Editing an antibody Fv against a ThiS family protein

The antibody covered a mixed surface on a ThiS family protein from Rhodobacterales: a short helix bearing serines and an arginine, a hydrophobic patch of strands edged by an acidic loop, and the C-terminal tail. All structures and outcomes described here were predicted by computation, and none was measured.

Target: MSDPVKVHLWSSLTRFTDGERVIEVEADTAGGVLKALKDAYPGLAPVLDAGVSVVIEDEMAPSLHTQVGAGAQVYLMQRLKGG

Starting design: VH: QVQLVQSGGGLVQPGGSLRVSCAASGFTFKYNIIDWVRQAPGKGFEWVGRSNSKLFKYTTEYAASVRGRFTISRHTSEDLLYLELNTVKTEDTAVYFCARGRDDPGDRYFNNTAFAIWGQGTMVTVSS VL: DIQMTQSPSSVSASVGDRVIITCRASQGIGFDLAWYQQKPGRAPRLLIYDADKLQSGVPSRFSGRGSGTEFTLTINSLQPEDFATYYCQQYDDLPWTFGGGTKVEIK

Modelled complex:
Amino acid sequence: MSDPVKVHLWSSLTRFTDGERVIEVEADTAGGVLKALKDAYPGLAPVLDAGVSVVIEDEMAPSLHTQVGAGAQVYLMQRLKGG
Amino acid sequence: QVQLVQSGGGLVQPGGSLRVSCAASGFTFKYNIIDWVRQAPGKGFEWVGRSNSKLFKYTTEYAASVRGRFTISRHTSEDLLYLELNTVKTEDTAVYFCARGRDDPGDRYFNNTAFAIWGQGTMVTVSS
Amino acid sequence: DIQMTQSPSSVSASVGDRVIITCRASQGIGFDLAWYQQKPGRAPRLLIYDADKLQSGVPSRFSGRGSGTEFTLTINSLQPEDFATYYCQQYDDLPWTFGGGTKVEIK
């Protein structure tokens, strides 16, 4: 049994999660985290599908295949606009 | 206390140069995107540029009106942000502010949003 | 660039009045809109972020609404300390752009 991943959302996303800022999901990869979020909160799909960066334990995940450890702290970050 | 404290500024002739400084304290400088925004006397605001965080390798972006003339840089060991104004024009006369996004755990890697923390402003006057 | 059109440019009001300020974006910006208050000689103060969220420490008489292209800031029951200039700002795409400001003056 693995500890759930804790996913931290930026503030504007909380309108889609009933105000929840930290969502616990079961996932093994960055892509798995995004899928679990969309399954739980379908309203997130347009934002997540438009592209987000996934920061795992203070490091940017280079791809959606990046492994996510049990109990990891994951931050979603809007892609750097204008860059 | 999270704060941005500015210094520098003053009077400069057209074509000249000067530097405005912004000292950060009370937060993790390397994780924060910090922007420069200016306000001409009696006018609204114009975004000038930004220094991206360490996650983005401290890359910079500039407004078209200043690109090629202004330089944003960091002295990371001193938590200082610089704006170097070169080849200045009279239309560069303004109060220059450094600004940073909200201090919210969920937003710490997306802090180029709404500017919650502002420096006190530094007046730059370009006049012959 | 995303143009931000703010109205009115000024309003004369009395303590206790409801004041409504509008901001329109030239293209959809989702919820990426902030409202600021600025008093003369001072840096701006963030009031509202993400269109409708109240910044910590800001009185609840301030509220924001809107999405996409049309946004409002409402001041319920204007107080003496609310006489200031108010600006909207979009942070959807660079360059970040601001509305022209609304000066709220005592009648």

Antibody residues carry H: or L: for the heavy or light chain and are numbered sequentially along each; target residues have no prefix. At the start, CDR-H2 lay against Met60, Met77 and Leu80, CDR-H3 reached from Trp10 across the strands, and the light chain met the helix and tail.

Trial 1 combined H:tyrosine 109 to lysine, H:phenylalanine 110 to asparagine and L:aspartate 93 to tyrosine, and the variant was expected to bind more tightly than the starting design. In CDR-H3, the lysine kept the contact with Tyr75 but gave up Val55, Met77 and a hydrogen bond to Asp58. The asparagine stayed against Trp10 and replaced packing on Gln78 with hydrogen bonds to its backbone and side chain. In CDR-L3, the tyrosine lay against Lys81 and Gly82, which the aspartate had only grazed. No edit could be credited alone, and all three entered the working design.

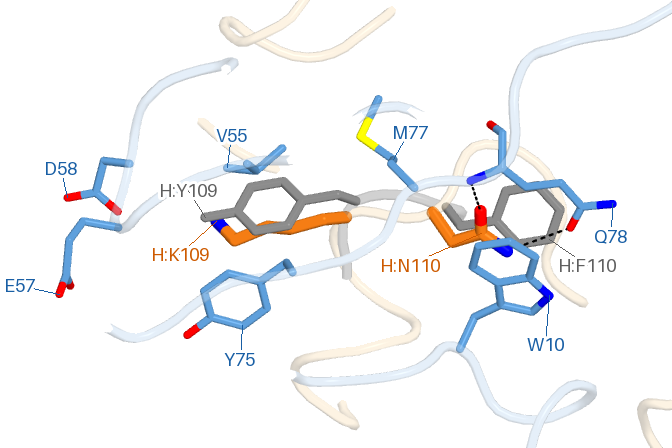
H:tyrosine 109 to lysine and H:phenylalanine 110 to asparagine near Trp10, Asp58, Tyr75 and Gln78, with old side chains gray, new ones orange and target residues blue. These views use one predicted model apiece and draw its polar contacts as dashes; a bond that most other predictions lack is treated as absent in the text.

Trial 2 evaluated H:asparagine 111 to phenylalanine, and the prediction for binding was unfavorable. The ring kept the contact with Leu80 and added Met77, but the asparagine's hydrogen bond to the Gln78 backbone disappeared, as did the bond from H:Asn110 to the Gln78 side chain. Extra hydrophobic contact apparently could not replace a polar anchor.

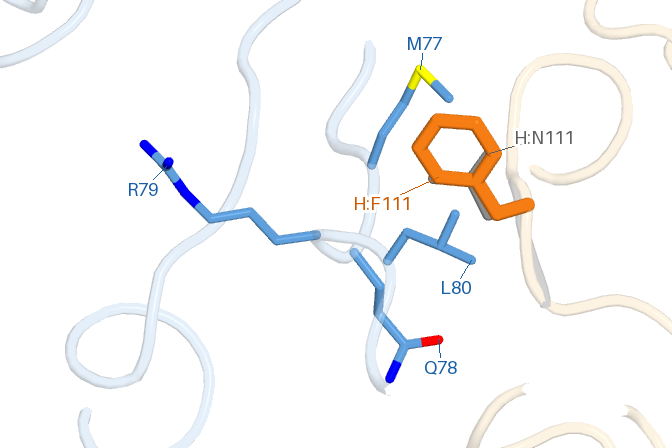
H:asparagine 111 to phenylalanine beside Met77, Gln78 and Leu80.

Trial 3 changed L:lysine 53 to asparagine, giving by the model's reckoning about as good a binder as the working design. This CDR-L2 lysine had hydrogen-bonded to Thr14 and the Ser11 backbone, whereas the shorter asparagine merely brushed Arg15. Either those bonds mattered little or new CDR-H3 packing offset their loss. The lysine stayed.

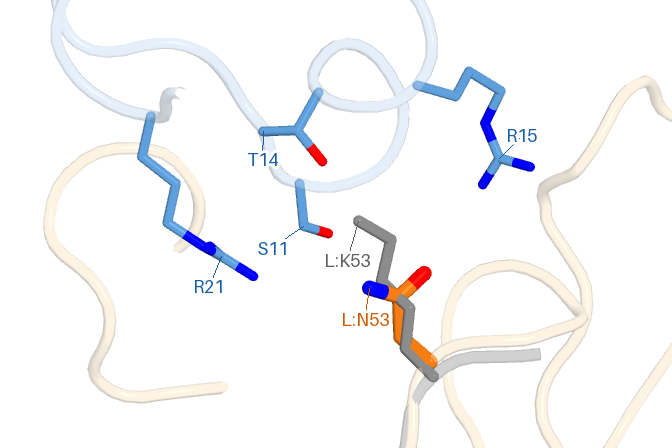
L:lysine 53 to asparagine near Ser11, Thr14 and Arg15.

In trial 4, the L:tyrosine 93 to leucine mutant was predicted to bind far less avidly than the working design. Leucine still rested on Lys81 and Gly82, but neighboring L:Leu94 lost its backbone hydrogen bonds with Lys81 and Gly83, and H:Asn110 lost its bond to the Gln78 side chain. The tyrosine may have helped hold the tail in register with CDR-L3.

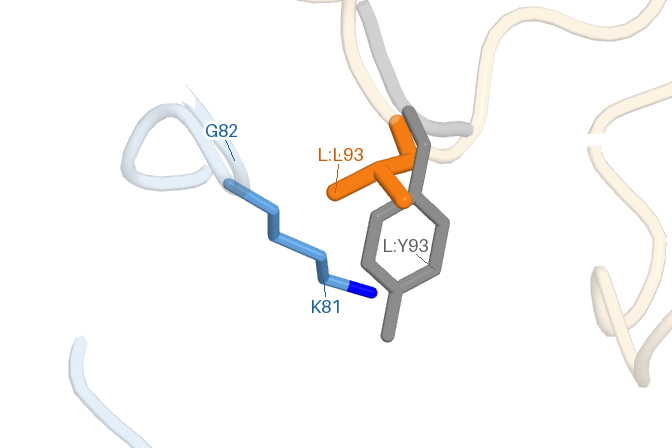
L:tyrosine 93 to leucine beside Lys81 and Gly82.

Trial 5 made H:glycine 106 to proline, L:phenylalanine 31 to tyrosine and L:lysine 53 to isoleucine: a probable impairment. Either ring at L:31 lay against Arg15, but the isoleucine lost the lysine's hydrogen bonds and found no stable partner. The glycine had skimmed the region around His8 and Trp10, while proline grazed only Tyr75, and adjacent H:Asp107 let go of Ser11. Proline may have distorted the loop, though its effect was not isolated.

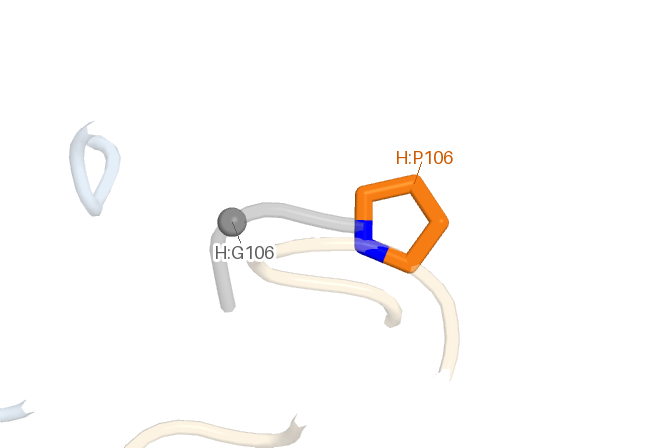
H:glycine 106 to proline, with the old binder laid onto the new pose and no target residue near enough to draw.

Trial 6 took L:phenylalanine 31 to tyrosine alone, and the variant was expected to bind about as tightly as the working design. Both rings covered Arg15 from CDR-L1, so the hydroxyl seemed to add nothing and was not kept. This suggested that the previous setback came from the proline, the isoleucine or the combination.

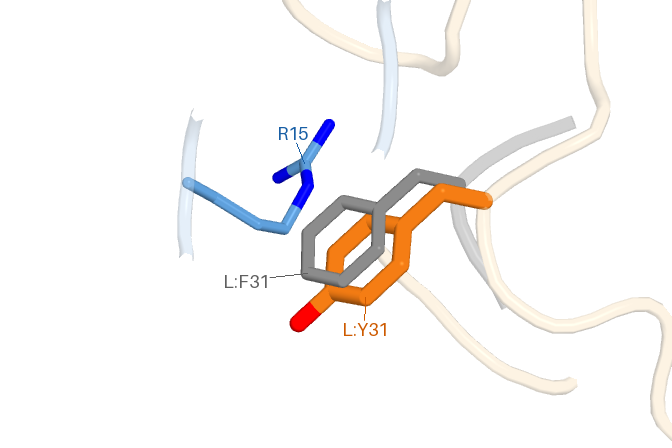
L:phenylalanine 31 to tyrosine beside Arg15.

Trial 7 assessed L:lysine 53 to phenylalanine, and the computed effect on binding was favorable. The lysine's hydrogen bonds gave way to glancing contacts with Ser11, Thr14, Arg15 and Arg21. Ser11 exchanged a hydrogen bond with L:Asp50 for one with H:Arg102, and CDR-H3 gained packing on Met77 and Gln78 while losing the H:Asp107 salt bridge to Arg21. Removing a positive charge near arginines may have helped, but asparagine had done that without benefit, so the ring itself probably mattered. The phenylalanine was carried forward.

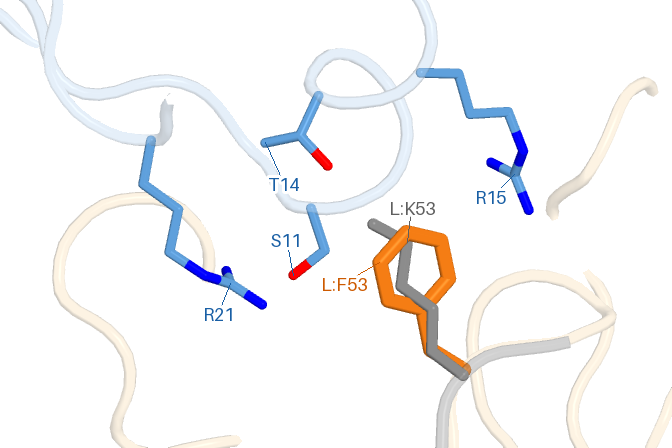
L:lysine 53 to phenylalanine among Ser11, Thr14, Arg15 and Arg21.

Trial 8 lengthened H:asparagine 112 to glutamine, which the model reckoned a far weaker binder than the working design. The asparagine had rested on Gln78; glutamine instead reached Leu80 and Lys81 and hydrogen-bonded to the backbone of Arg79 and Lys81. Other heavy-chain contacts formed along the tail, while H:Leu55 left Val55, H:Glu61 left Leu80 and H:Asn110 lost its bond to the Gln78 side chain. This reshuffling did not readily explain so large a drop.

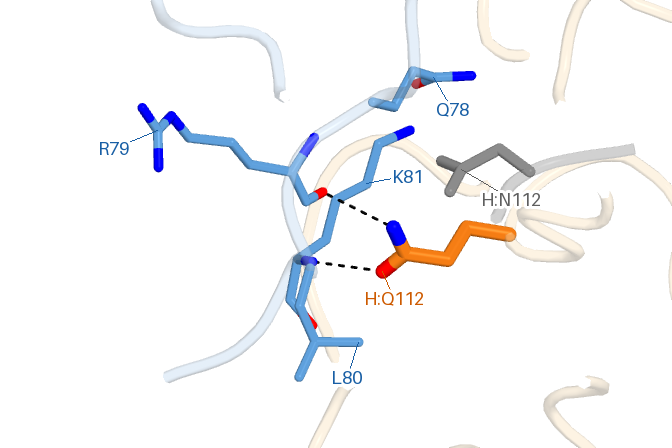
H:asparagine 112 to glutamine alongside Gln78, Arg79, Leu80 and Lys81.

Trial 9 brought together H:aspartate 104 to tyrosine, H:proline 105 to valine and L:tyrosine 93 to phenylalanine: a probable impairment, and a large one. Beforehand, the aspartate had formed a salt bridge with Arg21, the proline had brushed His8 and Tyr75, and the tyrosine had lain against Lys81. The variant could not be placed reliably, so its contacts were unknown. Losing the charge pair or the proline's rigidity was a plausible but unproven cause.

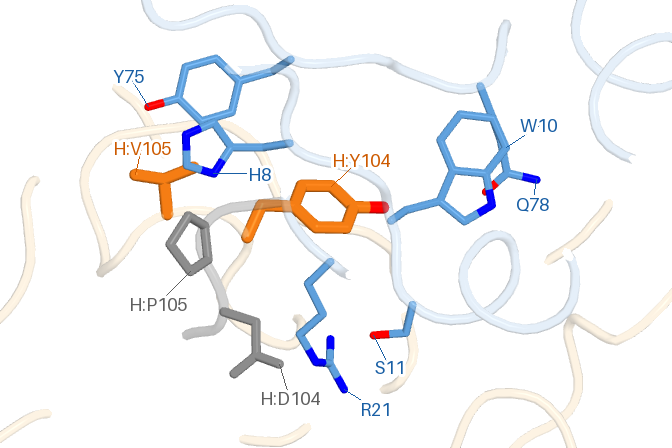
H:aspartate 104 to tyrosine and H:proline 105 to valine, laid onto the earlier design's pose near His8, Arg21 and Tyr75.

Trial 10 changed L:aspartate 32 to asparagine, and tighter binding was expected than for the working design. Both side chains hydrogen-bonded to Gln78, and neighboring L:Phe31 now also met Ser12. A neutral amide, able to donate as well as accept, may have suited the glutamine better. H:Glu61 again left Leu80 and H:Asn110 again lost its bond to the Gln78 side chain, so neither contact appeared essential. The edit was kept.

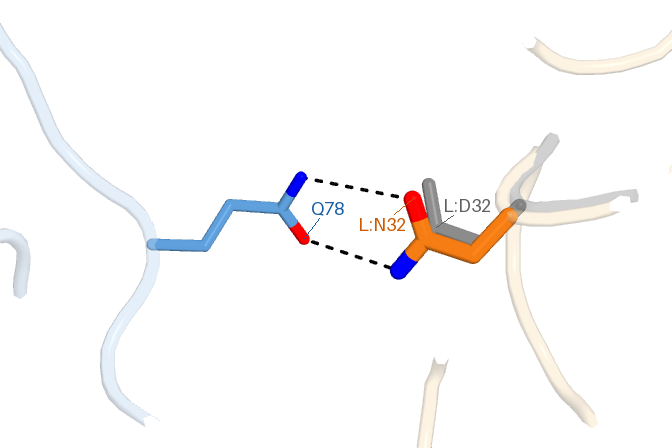
L:aspartate 32 to asparagine beside Gln78.

Trial 11 evaluated H:glycine 106 to alanine, H:asparagine 112 to glutamine and L:tyrosine 93 to serine, and the prediction was unfavorable. Alanine, like glycine, only skimmed the target, glutamine added Leu80 to the Gln78 contact, and serine still met Lys81. However, H:Asn111 lost its bond to the Gln78 backbone, H:Leu55 left Met60 and L:Leu94 left Gly82. Earlier single edits made H:112 and L:93 the likelier sources of trouble.

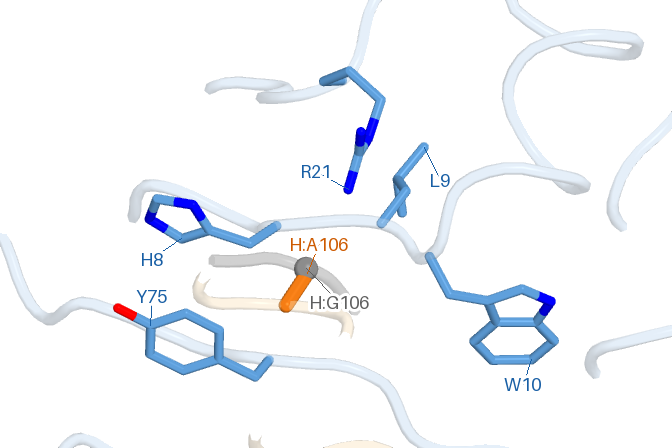
H:glycine 106 to alanine near His8, Trp10 and Tyr75.

Trial 12 combined H:phenylalanine 56 to leucine, H:glycine 106 to alanine and H:aspartate 107 to glutamate, by the model's reckoning a stronger binder than the working design. Leucine kept Met77 but released Met60, alanine turned a glancing contact with His8 into packing, and glutamate held the Ser11 side chain without the aspartate's backbone bond. H:Leu55 also gained Met77, and H:Lys109 bonded to the Glu57 backbone. The heavy-chain loops may have settled better onto the strands, and the three edits went forward with their shares unresolved.

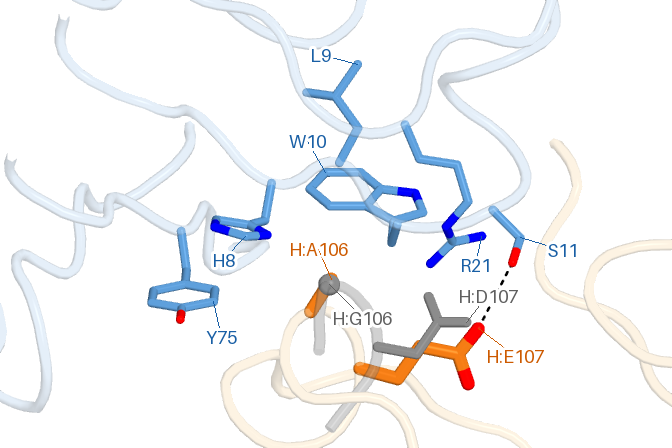
H:glycine 106 to alanine and H:aspartate 107 to glutamate near His8, Trp10 and Ser11.

In trial 13, the mutant with H:leucine 55 to isoleucine, L:phenylalanine 53 to methionine and L:aspartate 92 to threonine was predicted to bind less avidly than the working design. Isoleucine retained Val55 and Met77 but lost Glu59 and Met60. The phenylalanine had by then settled against Ser11, Ser12 and Arg15, whereas methionine scarcely reached Ser11. Threonine gave up a salt bridge with Lys81. Any of these losses could have contributed.

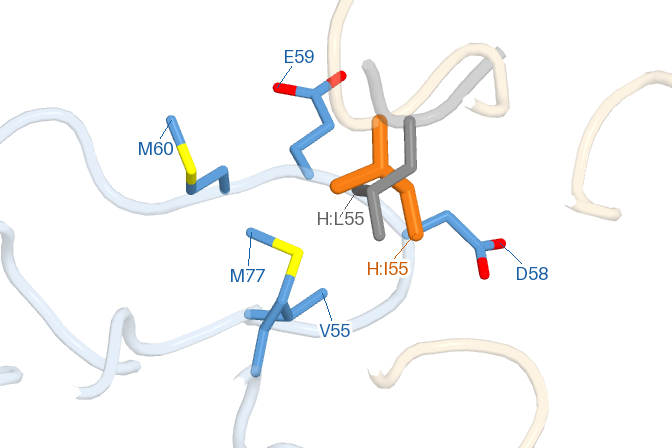
H:leucine 55 to isoleucine by Val55, Glu59, Met60 and Met77.

Trial 14 was L:tyrosine 93 to tryptophan: a probable impairment. The larger ring still covered Lys81 and Gly82, but L:Leu94 lost its packing on Gly82. Since leucine had also fared poorly, the position seemed to need tyrosine's particular shape or hydroxyl more than hydrophobic bulk.

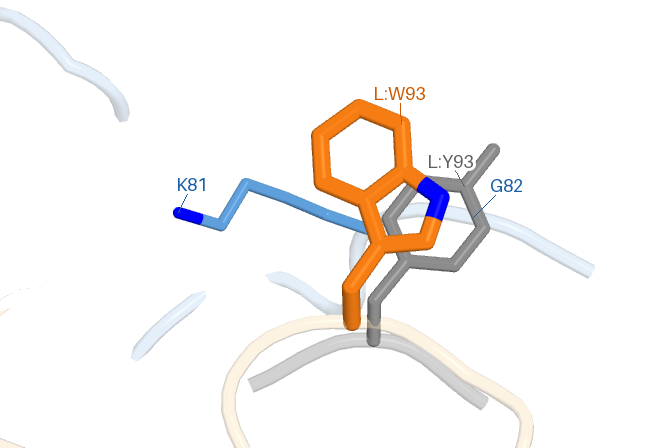
L:tyrosine 93 to tryptophan beside Lys81 and Gly82.

Trial 15 joined H:arginine 50 to glutamine, H:asparagine 111 to methionine and L:aspartate 52 to tyrosine, and far weaker binding was expected than for the working design. Glutamine lost the arginine's faint contact with Leu80. Methionine kept Leu80 but lost Met77 and the Gln78 backbone bond, while tyrosine replaced a salt bridge to Arg15 with packing and a hydrogen bond. The missing backbone bond echoed trial 2, although blame could not be apportioned.

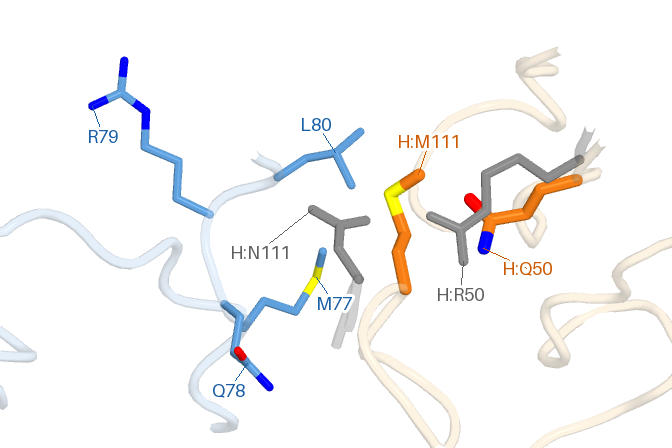
H:asparagine 111 to methionine and H:arginine 50 to glutamine near Met77, Gln78 and Leu80.

The best design was the one from trial 12, which also carried the edits of trials 1, 7 and 10. It was predicted to bind far better than the start, with a confidently modelled interface.

Final design: VH: QVQLVQSGGGLVQPGGSLRVSCAASGFTFKYNIIDWVRQAPGKGFEWVGRSNSKLLKYTTEYAASVRGRFTISRHTSEDLLYLELNTVKTEDTAVYFCARGRDDPAERKNNNTAFAIWGQGTMVTVSS VL: DIQMTQSPSSVSASVGDRVIITCRASQGIGFNLAWYQQKPGRAPRLLIYDADFLQSGVPSRFSGRGSGTEFTLTINSLQPEDFATYYCQQYDYLPWTFGGGTKVEIK

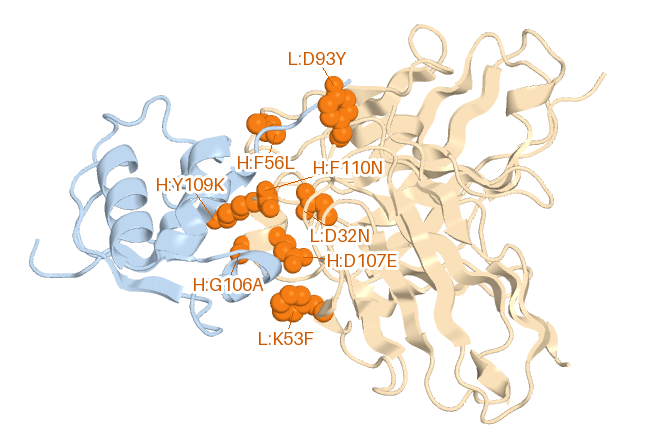
The whole final complex, with the target pale blue, the binder pale orange and side chains that differ from the start as orange spheres.

The predictions favored small amides around Gln78, with asparagines at H:110, H:111, H:112 and L:32, the first two bonding to its backbone. Along the tail they favored L:Tyr93 against Lys81 and Gly82, backbone pairing through L:Leu94, and an acid at L:92 opposite Lys81. The helix was best served by aromatic rings at L:31 and L:53, with acids at L:52 and H:104 meeting Arg15 and nearby Arg21. Over the strands, the best design placed leucines at H:55 and H:56 on Met77, H:Ala106 on His8 and H:Lys109 in a salt bridge with Asp58. Support for these strand contacts, the acids and H:Asn110 came only from combined edits.

The predictions argued against hydrophobic replacements at H:111, a longer amide at H:112, and leucine or tryptophan at L:93. Less certainly, they disfavored proline at H:106 and removal of the acids at H:104, L:52 and L:92.